Target, a DUF4387 domain-containing protein from Dictyoglomus: MRHKLIDLAKVIRTKNSGPFILTIDIIFKDSYVYKRLKEIDYFSKVWWAQVYGINLDDVISVIYFDPVSAVKANIKRRVPSGSPGDTDVYGAQQHAPLLEVEIDV

Starting antibody Fv, numbered sequentially along each chain: VH: EVQLVQSGAEVKKPGESLKISCKGSGYTFTIPVIAWVRQMPGKGLEWMGMIYMFRGVTRYSPSFQGQVTISADKSITTAYLQWSSLKASDTAMYYCARTKDPTSMRFAYWGQGTLVTVSS VL: DIVMTQTPLSSPVTLGQPASISCRSSQSIADSDGNSYLSWLQQRPGQPPRLLIYKVSNRASGVPDRFSGSGAGTDFTLKISRVEAEDVGVYYCMQVLTTPYTFGGGTKVEIK

The predicted pose of the binder on its target:
């Protein structure tokens, strides 16, 4: 069954974890949905690369946090946070690609 | 069932423009990447570049950067490869390829190819 | 750019006998997730390429089990356990770790 990620998530947020790293958190409303998605590694490095349009090796890590039903990705920034090319100094608006993505639960 | 159907063969003269297409059919709830691959007569395969259909982000091989334009129309699930001024050396078979799923970066679907012939 | 080098250039094989194709990358194509992002493609005469193997050893849908892939890091092998007439064609390795994606030069398999 297909859902918008925004309908399954309690929180979707991004932040800069240094000048070259963007951190993205997705916290799920339902721990059962989270577990099913984790079991199949739905949010693989490839998934993140395709959603963000970046190379696979620009996805540094993907971490699942069971106690809070969350998945976290760290991705490499091409333009350091706070530099002239950065249009989002705090990284807060960089979750926009996730607002339209659909997933199959 | 996913299929990629490419536009028909082209015979062109040097200096002419050309836009060829790769139309996908089937369900697209994955976040596909469409790649373009050149095969010159009697030669191997060369990756030209690709487009991430979800966001429209393009990546080019350095050998093709500035030589071609890759674009897409998501509303009709179609990717394009475009030249502003063809050269005789552009004579080749051009394939499009699509990823199957978001977990493996596998180009499982290939178009039938578009033969482009550029001669005086 | 990651250079992919295939050997042999041509592999004439007697029907029913094995074939083995080597592909070497100029640098590691392994990611920190533990996977190497190496695909094998088959191109039969007059046809588009066809995916055989992805991530080194996983057969694509509909690919017979006589095709197998192995390797890690920079050295990879495609094996055909018993060559059939339909296996005639050119085989390419392809790395899909990082752009530009690159192909090996191809190995022609033919029946002698």
């Amino acid at each position: 069954m297909r859902h918008k990620l925004i309908d399954l998530a309690k929180v979707i947020r991004t932040k800069n974890s240094g000048p070259f790293i963007l951190t993205i958190d997705i916290i799920f409303k339902d721990s059962y949905v989270y577990k099913r998605l984790k079991e199949i590694d739905y949010f693989s490095k490839v998934w993140w690369a395709q959603v963000y349009g970046i190379n696979l090796d620009d996805v540094i890590s993907v971490i699942y946090f069971d106690p809070v039903s969350a998945v976290k990705a760290n991705i490499k920034r091409r333009v350091p946070s706070g530099s002239p090319g950065d249009t989002d100094v705090y990284g807060a608006q960089q979750h926009a690609p996730l607002l339209e993505v659909e997933i199959d639960v | 069932e996913v299929q990629l159907v490419q536009s028909g063969a082209e015979v062109k003269k040097p200096g002419e423009s050309l836009k060829i297409s790769c139309k996908g059919s089937g369900y697209t709830f994955t976040i596909p990447v469409i790649a373009w691959v050149r095969q010159m007569p009697g030669k191997g395969l060369e990756w030209m570049g690709m487009i991430y259909m979800f966001r429209g982000v393009t990546r080019y091989s350095p050998s093709f950067q500035g030589q071609v334009t890759i674009s897409a129309d998501k509303s009709i699930t179609t990717a394009y490869l475009q030249w502003s001024s063809l050269k005789a050396s552009d004579t080749a078979m051009y394939y499009c390829a699509r990823t199957k799923d978001p977990t493996s970066m596998r180009f499982a679907y290939w178009g039938q190819g578009t033969l482009v012939t550029v001669s005086s | 750019d990651i250079v992919m080098t295939q050997t042999p250039l041509s592999s004439p094989v007697t029907l029913g006998q094995p074939a083995s194709i080597s592909c070497r990358s100029s640098q590691s194509i392994a990611d920190s997730d533990g996977n190497s992002y190496l695909s094998w493609l088959q191109q039969r005469p007059g046809q588009p390429p066809r995916l055989l193997i992805y991530k080194v050893s996983n057969r694509a849908s509909g690919v017979p089990d006589r095709f197998s892939g192995s390797g890690a890091g920079t050295d990879f092998t495609l094996k055909i356990s018993r060559v059939e007439a339909e296996d005639v064609g050119v085989y390419y390795c392809m790395q899909v770790l990082t752009t530009p994606y690159t192909f090996g030069g191809g190995t022609k398999v033919e029946i002698k």

All structures and binding effects here come from computer modelling, not from measurement.

## Mutant 1: heavy 56 and 57, light 37

The swaps are heavy G56S, heavy V57I and light Y37W. Heavy Gly56 has no lasting target contact, heavy Val57 rests on target Gly53, and light Tyr37 covers target Val46 and Leu56.

Here the swaps raise predicted binding, and the mutant becomes the baseline, the design that further swaps build on. The new residues keep the same partners, while heavy Met105 reaches target Leu56 and light Asp33 gains a salt bridge to target Lys45. Tryptophan's broader ring may cover the hydrophobic patch better, though its effect is not isolated.

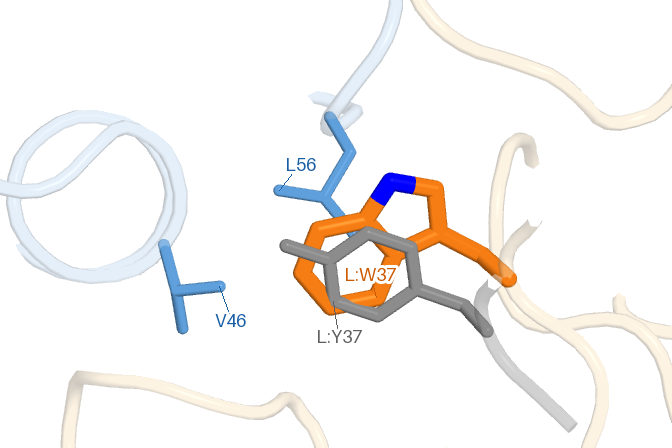
Light Y37W, with the old side chain gray, the new one orange, and target Val46 and Leu56 blue. Dashes in these pictures mark polar contacts in a single prediction; the text counts only contacts that most of the models share.

## Mutant 2: heavy 29 and 32

Heavy F29S replaces a phenylalanine with no stable target contact, and heavy P32L a proline that grazes target Gln50.

The pair is predicted to benefit binding and joins the baseline. Neither position gains a contact, but nearby heavy Ile31 now meets target Val51. Removing a bulky ring and a rigid proline may let CDR-H1 settle differently.

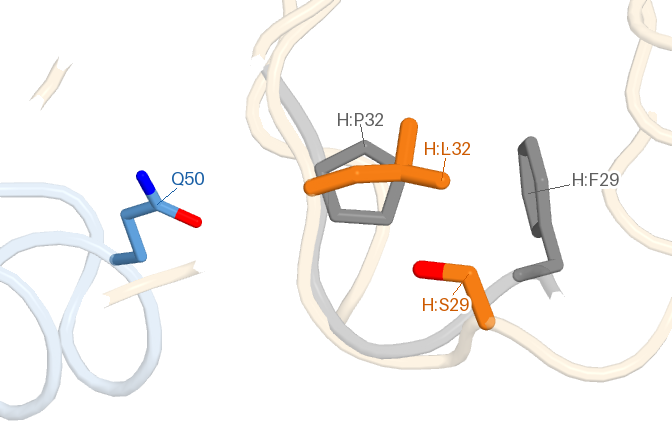
Heavy P32L and F29S, with target Gln50.

## Mutant 3: heavy 103, light 98 and 99

This mutant combines heavy T103I with light T98R and T99Q. Heavy Thr103 skims target Ser44 and Val46. Both light threonines hydrogen-bond to target Asn55, and light Thr98 also to target Asp57.

It would seem that predicted affinity stays about where it was, so the baseline stands. Light Arg98 trades its hydrogen bonds for salt bridges to target Asp57 and Asp58, while light Gln99 still holds target Asn55. Exposed salt bridges often barely repay the cost of shedding water, so the trade may be even.

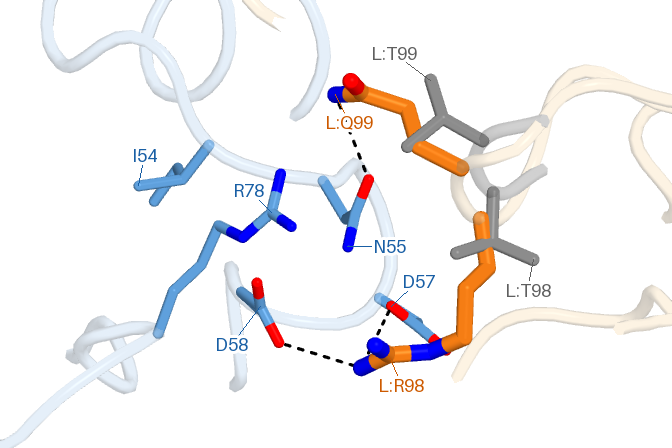
Light T98R and T99Q, with target Asn55, Asp57 and Asp58.

## Mutant 4: heavy 54 and 99

Heavy F54M replaces a ring lying against target Val51, Glu100 and Val101. Heavy T99N replaces a threonine that just reaches target Gln50.

The mutant underperforms the baseline in modelled binding and is dropped. Heavy Asn99 gains a hydrogen bond to target Gln50, but heavy Met54 retains only target Val101. The lost packing, perhaps especially on target Val51, may outweigh the new bond.

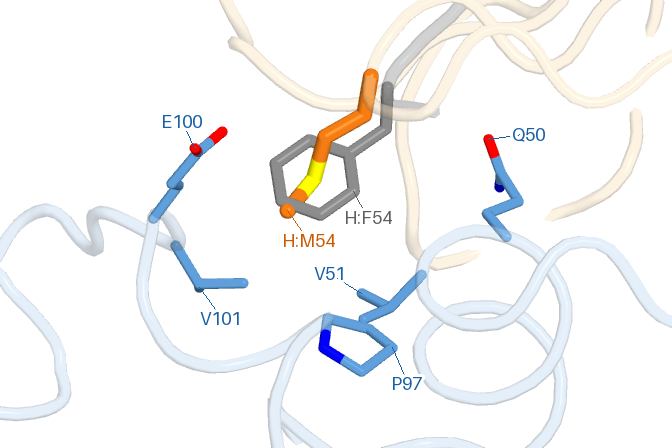
Heavy F54M, with target Val51, Glu100 and Val101.

## Mutant 5: heavy 33, 54 and 106

The swaps are heavy V33I, F54L and R106E. Heavy Val33 sits against target Gln50, and heavy Phe54 against target Val51, Glu100 and Val101. Heavy Arg106 has no regular target partner.

Predicted binding moves upward, making this the new baseline. Heavy Ile33 adds a backbone hydrogen bond to target Gln50, and heavy Leu54 keeps target Val51. Heavy Ile31 picks up target Val101, heavy Tyr27 bonds to target Arg2, and heavy Lys74 in the framework pairs with target Glu100, although heavy Pro102 leaves target Trp47. The gain may reflect this wider resettling of the heavy chain.

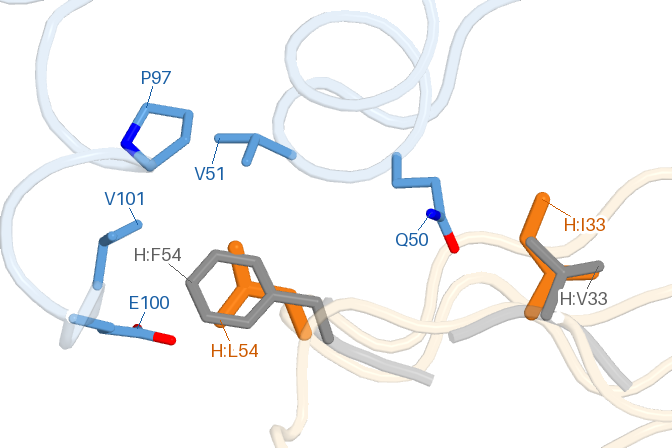
Heavy F54L and V33I, with target Gln50, Val51, Glu100 and Val101.

## Mutant 6: heavy 31, 52 and 55

Now take heavy I31T, Y52H and R55D. Heavy Ile31 touches target Gln50, Val51 and Val101. Heavy Tyr52 lies over target Gln50, Gly53 and Ile54, hydrogen-bonding to the Ile54 backbone. Heavy Arg55 leans on target Pro97.

The mutant is expected to lose much affinity and is discarded. Heavy Thr31 loses target Val101, heavy His52 keeps only target Gly53, and heavy Asp55 leaves target Pro97. Histidine is probably too short to stand in for tyrosine's ring and hydroxyl.

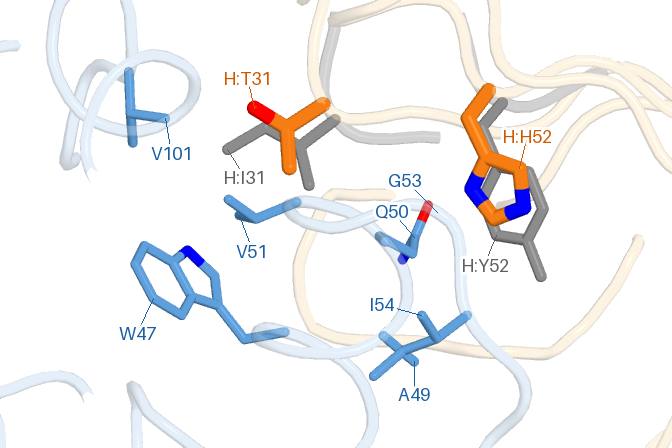
Heavy Y52H and I31T, with target Gln50, Val51, Gly53, Ile54 and Val101.

## Mutant 7: heavy 105, light 37

Heavy M105V and light W37V change residues that both cover target Val46 and Leu56.

Here the swaps sharply lower predicted binding, and neither is kept. Heavy Val105 holds only target Val46, and light Val37 scarcely reaches target Leu56. Being hydrophobic is apparently not enough: this patch seems to need side chains long enough to span the gap.

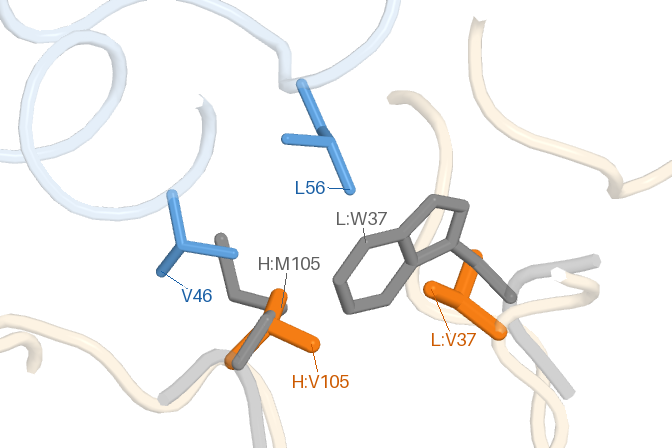
Heavy M105V and light W37V, with target Val46 and Leu56.

## Mutant 8: heavy 31, 55 and 102

The swaps are heavy I31F, R55K and P102I. The isoleucine contacts target Gln50, Val51 and Val101, the arginine meets target Pro97, and the proline's backbone bonds to target Gln50.

The set is predicted to be strongly detrimental to binding and is left behind. Heavy Phe31 retains only target Val101, heavy Lys55 merely brushes target Pro97, and heavy Ile102 exchanges the backbone bond for packing against target Trp47 and Gln50. Heavy Ile33 also loses its bond to target Gln50, suggesting that added bulk disturbs the fit there.

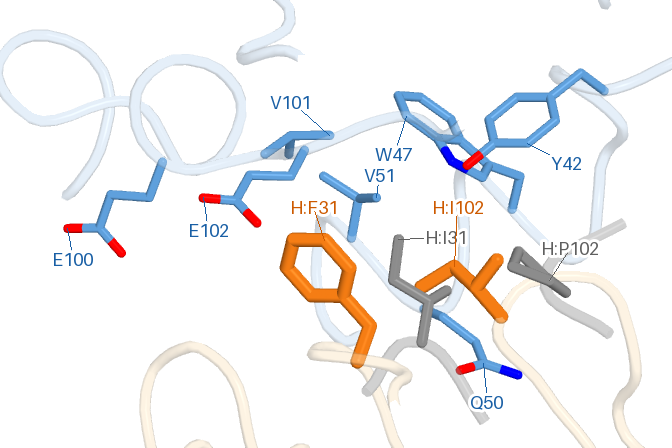
Heavy I31F and P102I, with target Trp47, Gln50, Val51 and Val101.

## Mutant 9: heavy 52, light 97 and 98

Heavy Y52V accompanies light L97N and T98H. Heavy Tyr52 covers target Gln50, Gly53 and Ile54. Light Leu97 lies against target Leu56 and Asp57, bonding backbone to backbone with the former, and light Thr98 bonds to target Asn55.

Modelled affinity appears far lower, so the baseline holds. Heavy Val52 and light Asn97 make only glancing contact, while light His98 shifts to target Asp57. Losing both packing and bonds to the target backbone probably explains the fall.

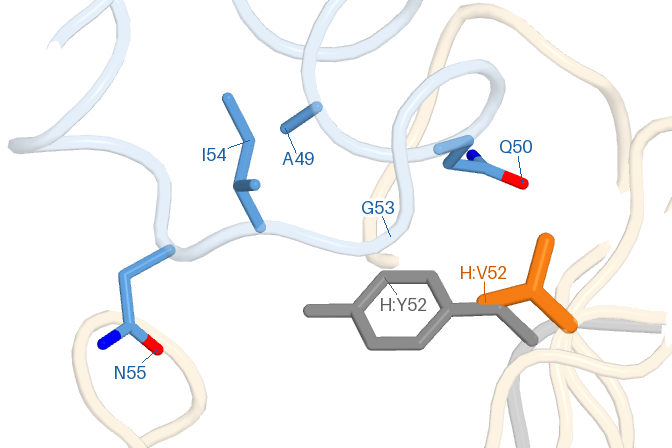
Heavy Y52V, with target Gln50, Gly53 and Ile54.

## Mutant 10: heavy 31 and 54, light 37

Heavy I31L comes with two reversions, heavy L54F and light W37Y. Heavy Ile31 touches target Gln50, Val51 and Val101, heavy Leu54 shares target Val51, and light Trp37 covers target Val46 and Leu56.

Computed binding falls short of the baseline, and the mutant is set aside. Both heavy positions gain partners, yet light Tyr37 loses target Val46, and the bonds from heavy Tyr27, Ile33 and Lys74 disappear. Local gains may thus come at the expense of the overall fit.

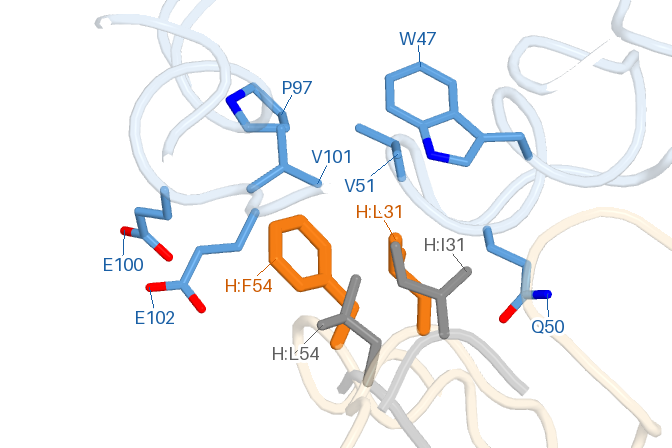
Heavy I31L and L54F, with target Trp47, Gln50, Val51, Pro97, Glu100 and Val101.

## Mutant 11: heavy 33, light 31 and 98

This mutant carries heavy I33Y with light D31Y and T98M. Heavy Ile33 holds target Gln50, light Asp31 grazes target Lys45, and light Thr98 bonds to target Asn55.

The direction for predicted binding is steeply downward, and the swaps are rejected. The complex cannot be modelled reliably, so contacts offer no explanation. One possibility is that tyrosine is too large beside target Gln50.

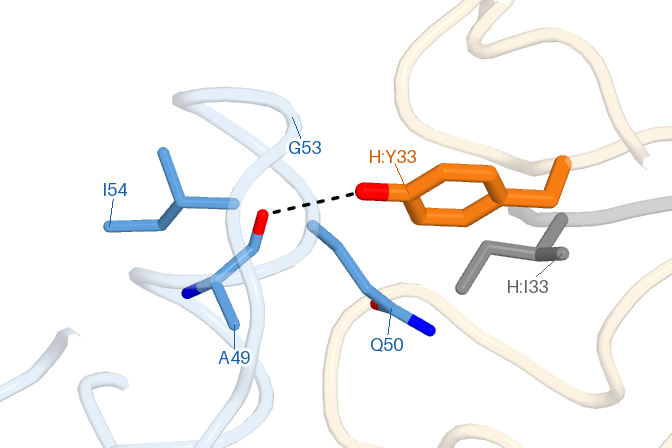
Heavy I33Y, with target Ala49, Gln50, Gly53 and Ile54.

## Mutant 12: heavy 31, light 97 and 98

Heavy I31V trims the side chain on target Gln50, Val51 and Val101. Light L97R replaces the leucine on target Leu56 and Asp57, and light T98Q the threonine on target Asn55.

The mutant is expected to lose a great deal of affinity and is not kept. Heavy Val31 retains its partners. Light Arg97 forms a salt bridge with target Asp57 but abandons target Leu56, and light Gln98 loses target Asn55. A charge pair seems a poor substitute for close packing and hydrogen bonds.

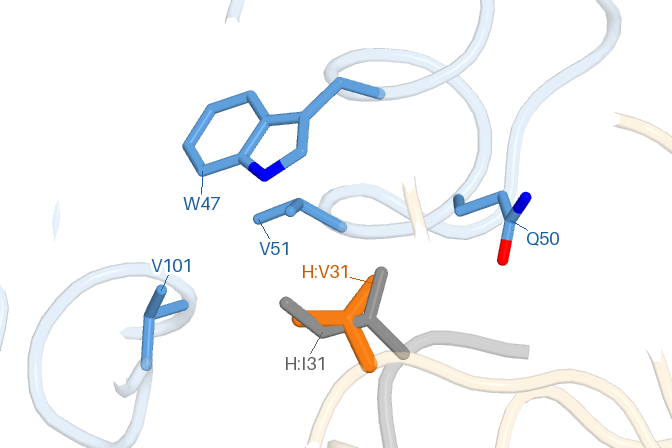
Heavy I31V, with target Gln50, Val51 and Val101.

## Mutant 13: heavy 52 and 55, light 33

Consider heavy Y52D and R55G with light D33S. The tyrosine spans target Gln50, Gly53 and Ile54, the arginine meets target Pro97, and the aspartate pairs with target Lys45.

Here the swaps greatly lower predicted binding, leaving the baseline unchanged. No dependable binding arrangement emerges. All three side chains shrink, so lost packing and a lost salt bridge are plausible causes.

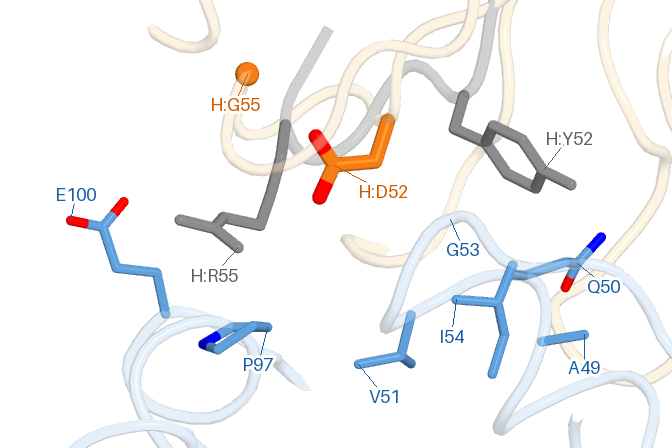
Heavy Y52D and R55G, with target Gln50, Gly53, Ile54 and Pro97.

## Mutant 14: heavy 99 and 104, light 97

The swaps are heavy T99L, heavy S104N and light L97H. Heavy Thr99 hydrogen-bonds to target Gln50, heavy Ser104 skims target Val46 and Gln50, and light Leu97 rests on target Leu56 and Asp57.

Relative to the baseline, they are predicted to be very harmful to binding and are dropped. The antibody's placement is too uncertain to read contacts from. Leucine cannot supply threonine's side-chain hydrogen bond, and histidine may suit light 97 poorly.

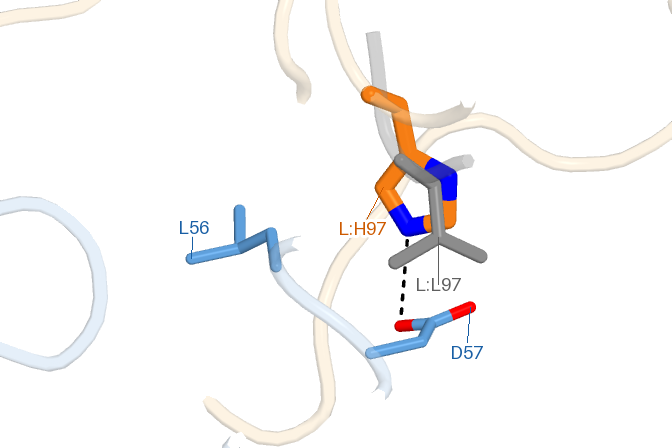
Light L97H, with target Leu56 and Asp57.

## Mutant 15: heavy 103, light 33 and 97

Heavy T103R joins light D33Y and L97F. Heavy Thr103 touches target Tyr42 and bonds through its backbone to target Ser44. Light Asp33 pairs with target Lys45, and light Leu97 meets target Leu56 and Asp57.

It would seem that computed affinity ends up lower, so the baseline stays. Heavy Arg103 gains target Trp47 but loses target Ser44. Light Tyr33 trades the salt bridge for packing and a bond to the target Val62 backbone. Light Phe97 loses the backbone bond to target Leu56, as asparagine and arginine do there, which may contribute.

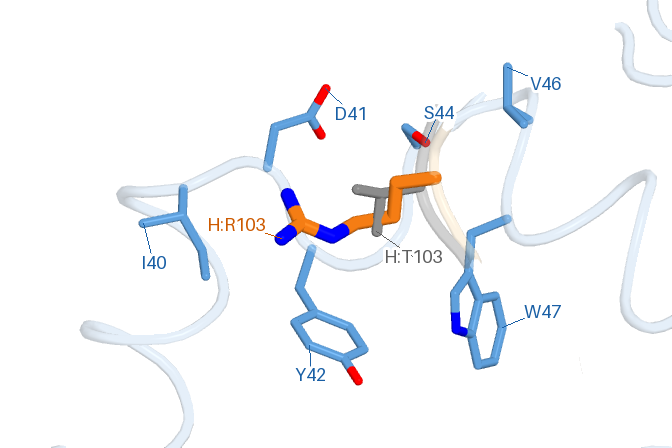
Heavy T103R, with target Tyr42, Ser44 and Trp47.

## Mutant 16: heavy 32, 33 and 103

The swaps are heavy L32N, I33T and T103F. The leucine brushes target Gln50, the isoleucine packs against and bonds to it, and the threonine contacts target Tyr42 and Ser44.

Modelled binding roughly parallels the baseline, which is retained. Heavy Asn32 stays peripheral, heavy Thr33 keeps the backbone bond to target Gln50 while exchanging packing for a side-chain hydrogen bond, and heavy Phe103 lies on target Tyr42 and Trp47. Gains and losses probably cancel.

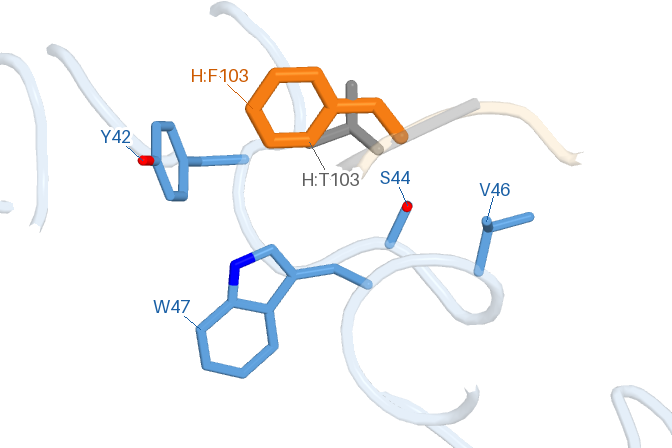
Heavy T103F, with target Tyr42, Ser44 and Trp47.

## Mutant 17: heavy 101 and 103

Heavy D101S and T103S alter residues whose backbones bond to target Gln50 and Ser44, respectively. The threonine also touches target Tyr42.

Predicted binding shows no clear movement, and the swaps are not adopted. Both backbone bonds survive, and heavy Ser103 adds a hydrogen bond to the target Tyr42 backbone. These side chains may matter little because the main chain does much of the work.

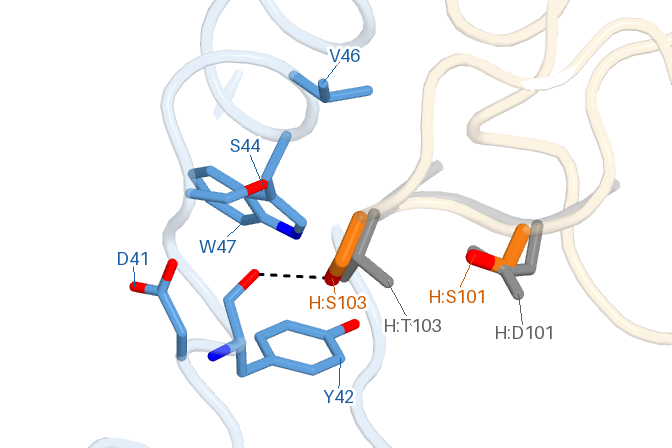
Heavy T103S and D101S, with target Tyr42, Ser44 and Trp47.

## What the target asks of a binder

The best design is mutant 5, predicted to bind far better than the start. It carries heavy F29S, P32L, V33I, F54L, G56S, V57I and R106E, plus light Y37W.

Its sequence: VH: EVQLVQSGAEVKKPGESLKISCKGSGYTSTILIIAWVRQMPGKGLEWMGMIYMLRSITRYSPSFQGQVTISADKSITTAYLQWSSLKASDTAMYYCARTKDPTSMEFAYWGQGTLVTVSS VL: DIVMTQTPLSSPVTLGQPASISCRSSQSIADSDGNSWLSWLQQRPGQPPRLLIYKVSNRASGVPDRFSGSGAGTDFTLKISRVEAEDVGVYYCMQVLTTPYTFGGGTKVEIK

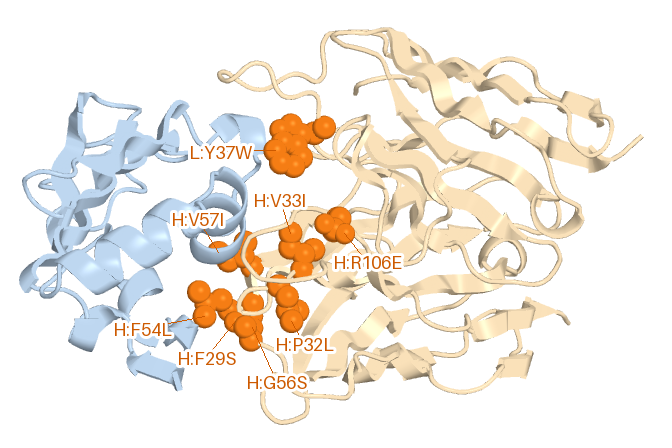
The final complex, with the target pale blue, the binder pale orange, and side chains that differ from the start as orange spheres.

Because swaps come in groups, preferences at single positions are inferences. The predictions favor long or broad hydrophobic side chains over target Val46 and Leu56, as heavy Met105 and light Trp37 provide. Around target Gln50 and Val51 they favor heavy Ile31, heavy Leu54 and a compact branched residue at heavy 33, where isoleucine or threonine serves.

They also favor hydrogen bonds to the target backbone supported by packing: heavy Tyr52 at target Ile54, and light Leu97 at target Leu56. Around these, heavy Arg55 reaches target Pro97, polar residues at light 98 and 99 meet target Asn55, and light Asp33 and heavy Lys74 complement the charges of target Lys45 and Glu100.

Heavy 103 tolerates several side chains, whereas every mutant altering heavy 31, 52 or 55, or light 97, has weaker predicted binding. The predictions argue against shrinking the main packing residues, crowding target Gln50 with new aromatic rings, or giving up a backbone bond for an exposed salt bridge.